Q: What is the target, and where does the binder sit?

A: It is Si:ch211-102c2.4, a protein from Cyprinoidei fish, or possibly one domain of it. The binder, a nanobody, meets a patch of strands and neighbouring loops. Every structure and binding effect described here is computed, not measured.

Q: The target sequence is: MILITAFVLVILTGHSTSEYLQTLECPYENRNISTTRQRVWCKRDAHDENCCTGLSFQSSVTVLEGGKVDVEDDGKRFKVSVRELPQGDGVYWCGFMTEDKVIVKLAEDYFTERKAVIKTT

The starting nanobody, numbered sequentially, is: QVQLQESGGGLVQAGGSLRLSCAVSGSISSINAVGWYRQAPGKQREFVASISSGGSTNYRDSVKGRFTISRDNAKNTVYLQMNSLKPEDTAVYYCNALEFDEAGRFSIRNYWGQGTQVTVSS

In silico complex, binder last:
Amino acid sequence: MILITAFVLVILTGHSTSEYLQTLECPYENRNISTTRQRVWCKRDAHDENCCTGLSFQSSVTVLEGGKVDVEDDGKRFKVSVRELPQGDGVYWCGFMTEDKVIVKLAEDYFTERKAVIKTT
Amino acid sequence: QVQLQESGGGLVQAGGSLRLSCAVSGSISSINAVGWYRQAPGKQREFVASISSGGSTNYRDSVKGRFTISRDNAKNTVYLQMNSLKPEDTAVYYCNALEFDEAGRFSIRNYWGQGTQVTVSS
């Protein structure tokens, strides 16, 4: 593994299948979660940290936001991979929704459409 | 904003009773439900009971028949009557208020209190 830190990258020779801005892994192993349990992908409100706005879905769903967001669920975690942020930059949660509409947060991260600086220096 | 203040926790012998109170204040007109959650040391927070604005109740199976949730709309206060307490009920109990809308993307807002300790001695 060489110093590939700058290679977010451009894979010039290979098969480049998608250009994600960012990915969030949402582990749930050892939680005994069914395939029908509602997963969530939502944005925390910038002014009200108690508010999250987004989408809920079952494990069979692989695409959200009209193709702007992909989901892969392997039964131990689901992975949210983002091409575009229709709700904009901010903190996003992934997790599960209970029947009582409480979000069980598995992970969070800051997402931005502004790419990390890719330098030629 | 919505604020929640829990009270009524304490130390009680197994088989005893406590009543928890959650006073709800602030902008409360959109609250769909108020509920109770608990968290024991080293455990994840878990659902205990809830009551909707329409009065429907829901309970964790392990507390059904022992715990009763109720609401006093004049005082904007939700109560959890806990009877036949067991050492396994020992936890910090948190009040939760829910605002929820499903038009298009869902919008979920959860407000949490600071918690009240319940300790059940054997």

How do they meet?

A: Through the binder's CDR3 loop. Its F106, I108 and N110 form backbone hydrogen bonds with target G54, C52 and N50, while the F106 ring lies against target V40, C42, L55, M97 and their neighbours. Binder R105 and R109 form salt bridges with target E65 and D48. Each round mutates the incumbent, the best design so far, and is compared with it.

Q: What do L98F, R105G and S107K do in CDR3?

A: They are predicted to destabilize the complex. Binder L98 rests on target K101, R105 pairs with E65, and S107 grazes the C51–T53 strand. Glycine cannot keep that salt bridge, but the variant has no reliable pose, and the blame cannot be divided.

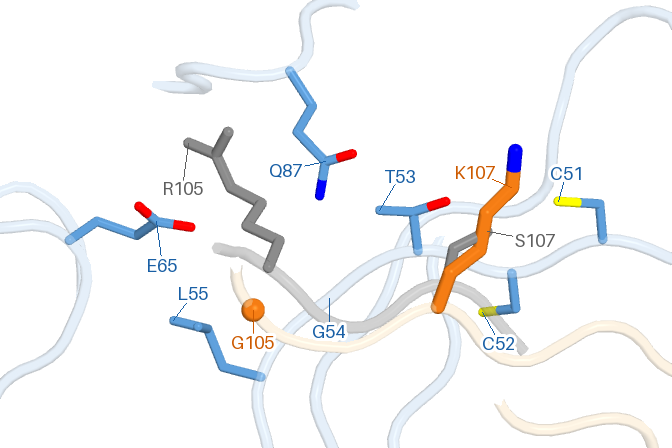
R105G and S107K near target C51–L55, E65 and Q87, with old side chains gray, new ones orange and target residues blue. Throughout, dashed lines are the polar contacts of just the one model drawn; the description keeps to bonds found in a majority of the models.

Q: And L98P alone?

A: The predicted effect is negative, with no dependable pose. Proline may both lose leucine's contact with target K101 and distort the base of CDR3.

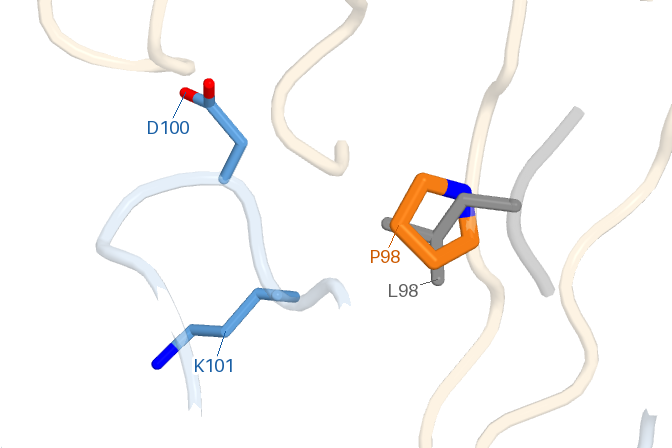
L98P beside target D100 and K101.

Q: What about L98M, E102R and N110Q?

A: They bring a predicted loss, and the binder's placement is uncertain. Binder E102 only brushes target K101, but arginine there could repel the lysine. N110 bonds to target N50 through its backbone, which glutamine could also do. No single cause is established.

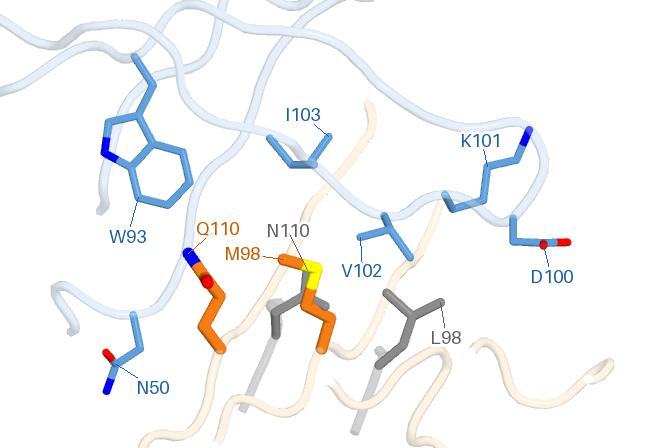
N110Q and L98M near target N50 and D100–I103.

Q: How does I28V, in CDR1, fare?

A: It is predicted to be neutral. Neither side chain makes lasting contact with the target. The starting design remains the incumbent.

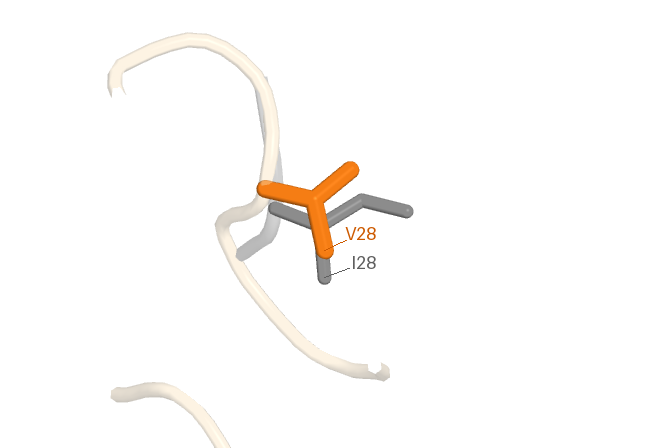
I28V, with no target residue close enough to draw.

Q: And F100S, in CDR3?

A: It is predicted to weaken binding, and the pose becomes unclear. The binder's phenylalanine lies against target K101, whose long hydrocarbon stem a small, polar serine probably cannot cover.

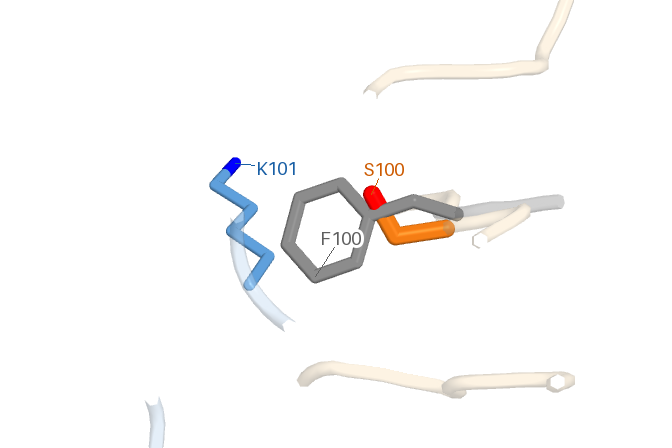
F100S beside target K101.

Q: What follows from G104R with R105H?

A: The pair is predicted to be deleterious, with no trustworthy pose. Binder G104 has no steady target contact, though the loop may need its flexibility. Histidine also gives up R105's salt bridge to target E65, so either mutation could be responsible.

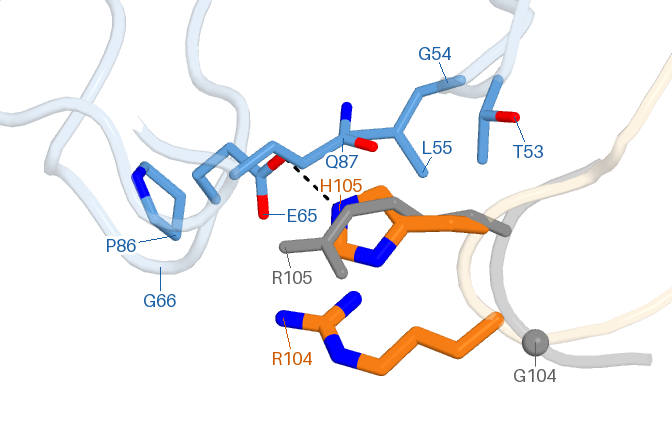
R105H and G104R near target T53–L55, E65 and Q87.

Q: What about L98I, R105H and S107T?

A: They give a predicted gain and form the new incumbent. I98 touches target V102 as well as K101. H105 trades arginine's salt bridge and contacts with target T53 and Q87 for a hydrogen bond to E65 and packing against G54 and L55. T107 hydrogen-bonds to target T53, which serine only grazed.

Elsewhere, binder N32 reaches target K101 and binder S50 bonds to D100, while F106 loses target I103 and R109 packs less against D48. No mutation earns the credit alone, but histidine is evidently acceptable at 105 in this company.

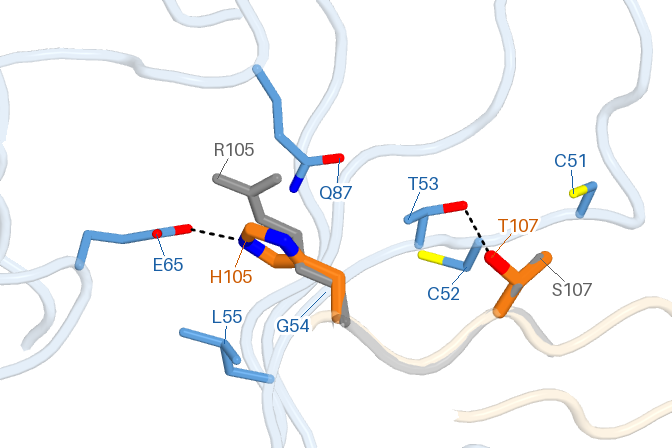
R105H and S107T near target C51–L55 and E65.

Q: What does R109H do in CDR3?

A: It brings a large predicted loss, and no convincing pose emerges. The arginine pairs with target D48 and lies against C51. Histidine, shorter and mostly uncharged, probably cannot sustain the salt bridge.

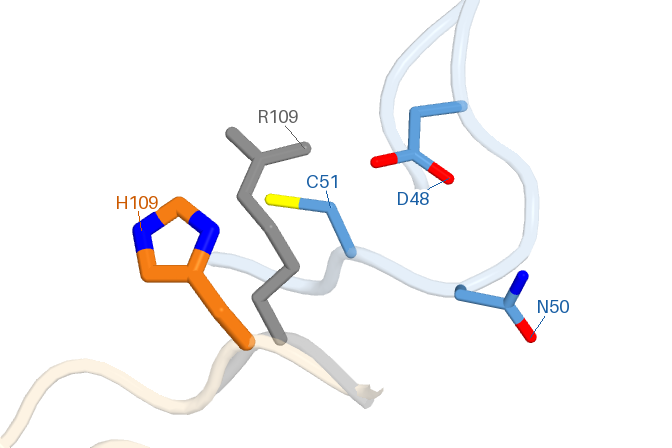
R109H, laid onto the earlier design's pose, near target D48, N50 and C51.

Q: And F106G, I108T and R109N together?

A: They are predicted to destabilize the complex severely, leaving the pose unresolved. They remove the ring that fills the target's hydrophobic patch, shrink the side chain lying on target M97, K101 and I103, and erase the charge facing D48. Any of these might matter.

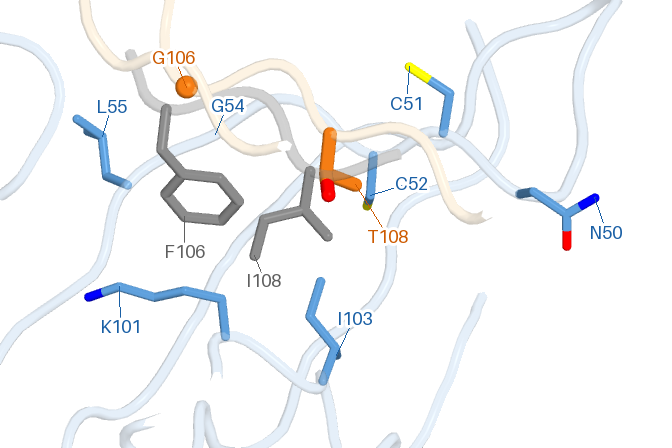
F106G and I108T, laid onto the earlier design's pose, near target C52, G54, L55, K101 and I103.

Q: How about F106T alone?

A: The predicted effect is strongly negative, and the binder cannot be placed reliably. Threonine is probably too small to span target V40, C42, L55 and M97 as the ring does.

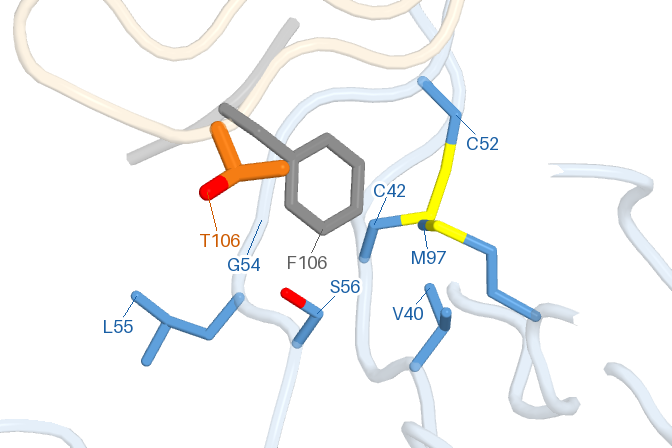
F106T among target V40, C42, L55 and M97.

Q: And S50Y, in CDR2, with F106M?

A: The pair is predicted to weaken binding greatly, with no settled pose. Tyrosine may crowd target D100, to which the serine bonds. Methionine is hydrophobic but lacks phenylalanine's flat, rigid face. Their effects cannot be separated.

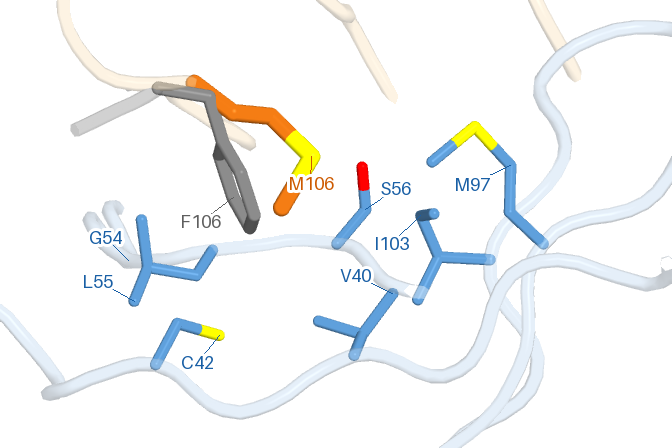
F106M among target V40, C42, L55, M97 and I103.

Q: What does F106H do?

A: It is predicted to be highly deleterious, again without a credible pose. Histidine keeps a ring, but a smaller, polar one, which suggests that the target's patch needs nonpolar bulk.

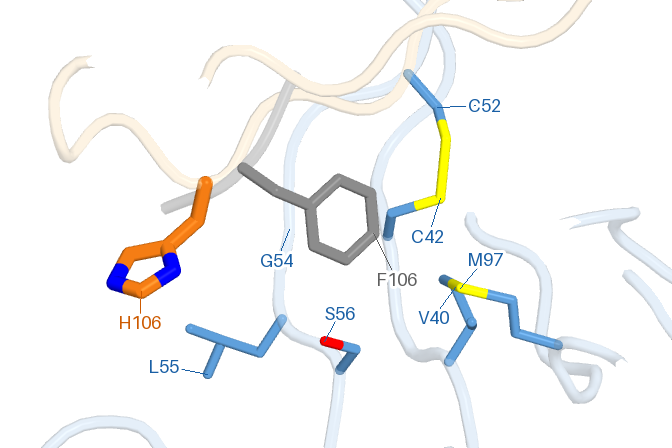
F106H among target V40, C42, L55 and M97.

Q: And F100Y?

A: The result is a predicted loss. In the incumbent, binder F100 touches target M97 and K101, whereas tyrosine keeps only K101. Binder Y37 gains target V102, but binder N32 loses K101. The added hydroxyl may shift the ring away from the methionine.

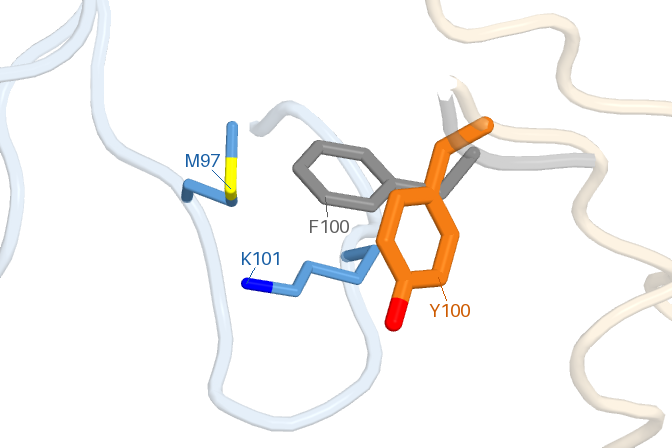
F100Y beside target M97 and K101.

Q: What about I28V with I108Q?

A: They are predicted to stabilize the complex, and both carry forward. Q108 keeps the backbone bond to target C52 and the contact with I103. It gives up packing on M97 and K101 but hydrogen-bonds to K101's backbone, which isoleucine's side chain cannot do. Binder F106 regains target I103, and N110 settles against N50. V28 still makes no steady contact and was predicted to be neutral earlier, so glutamine is the likely cause.

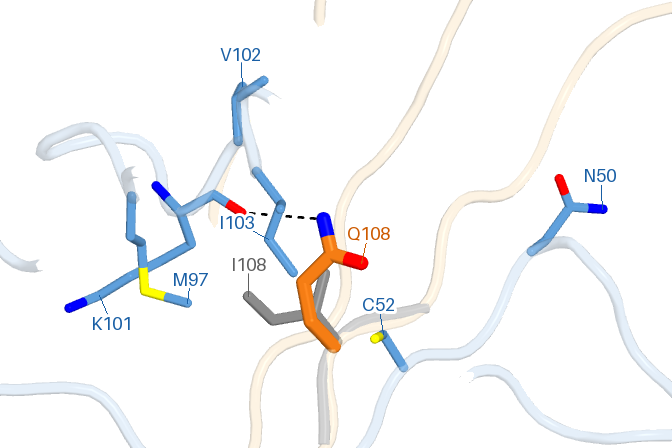
I108Q near target C52, M97, K101 and I103.

Q: How does H105N fare?

A: It is predicted to destabilize the complex sharply, and the pose is in doubt. The histidine lies against target G54, L55 and E65 and hydrogen-bonds to the glutamate. Asparagine is also polar, but may lack the reach and surface to do both.

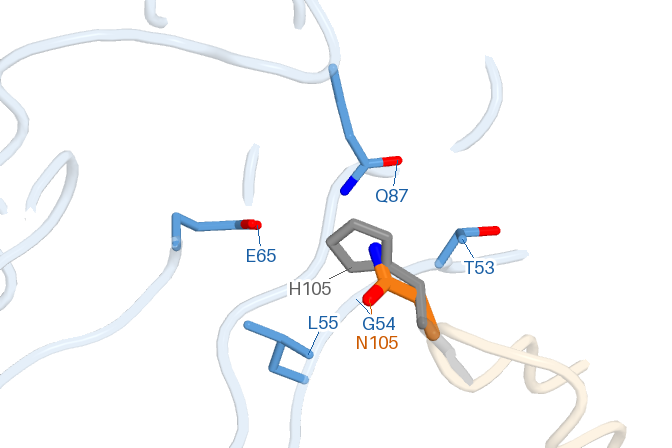
H105N near target G54, L55 and E65.

Q: And S52R, in CDR2?

A: It is predicted to strengthen binding and joins the incumbent. Serine hardly reaches target D100, while arginine lies against E99 and D100 and forms salt bridges with both. A long, positive side chain appears well matched to this acidic loop.

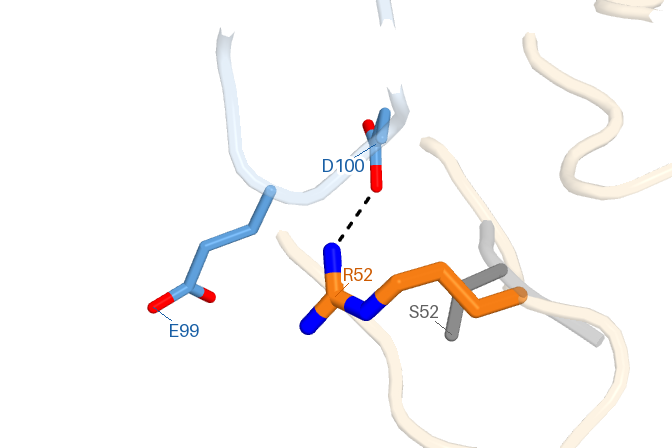
S52R beside target E99 and D100.

Q: What do F100I and H105R do?

A: They cause a large predicted loss. I100 keeps target K101 but loses M97. R105 recovers its salt bridge to target E65 and contacts with T53 and Q87, but leaves L55. Binder E102 gains a salt bridge to target K101, and binder T107 bonds to T53 as F106 loses touch with it. The extra polar contacts do not compensate, perhaps because the lost hydrophobic packing matters more, though neither mutation is isolated.

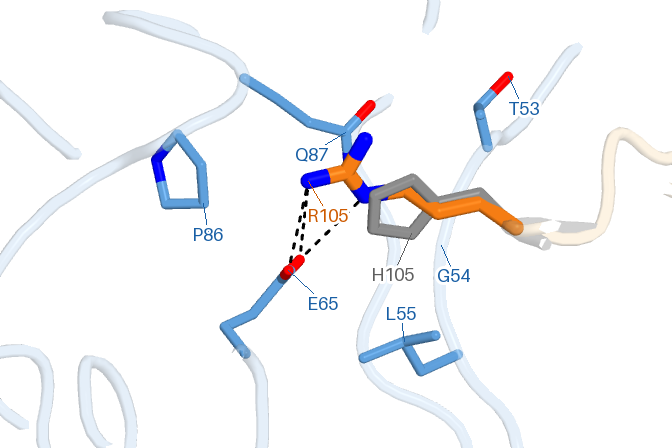
H105R near target T53–L55, E65 and Q87.

Q: And R52T with H105Y?

A: The predicted effect is negative. T52 scarcely meets target D100, so the salt bridges to the acidic loop vanish, and binder A33 loses D100 too. Y105 keeps histidine's contacts and adds target T53 and Q87, while binder T107 again gains T53 and F106 loses it. Removing arginine is the likelier cause, so tyrosine's own effect remains unknown.

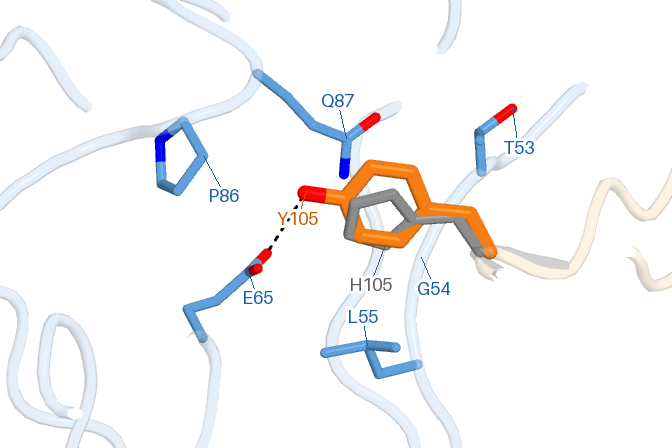
H105Y near target T53–L55, E65 and Q87.

Q: Which design is best overall?

A: The one carrying I28V, S52R, L98I, R105H, S107T and I108Q. It shows a large predicted gain over the start and a confidently modelled interface, although the T107 bond to target T53 does not persist in it.

Its sequence is: QVQLQESGGGLVQAGGSLRLSCAVSGSVSSINAVGWYRQAPGKQREFVASIRSGGSTNYRDSVKGRFTISRDNAKNTVYLQMNSLKPEDTAVYYCNAIEFDEAGHFTQRNYWGQGTQVTVSS

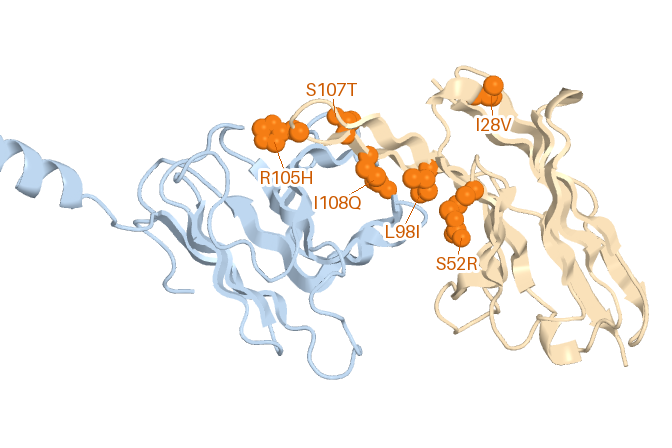
The final complex, with the target pale blue, the binder pale orange and side chains that differ from the start as orange spheres.

Q: What does this target want from a binder?

A: The predictions favor a CDR3 whose backbone pairs with target N50, C52 and G54, anchored by phenylalanine at binder 106 on the hydrophobic patch and another at 100 against target M97 and K101. They favor arginines at binder 52 and 109, facing target E99, D100 and D48, and glutamine at 108 to reach the K101 backbone. At 105, histidine combines packing with a bond to target E65. It arrives with I98 and T107, whose separate contributions are unknown.

The predictions argue against small or polar residues at binder 106, serine or tyrosine at 100, proline at 98, asparagine at 105, and removing either arginine.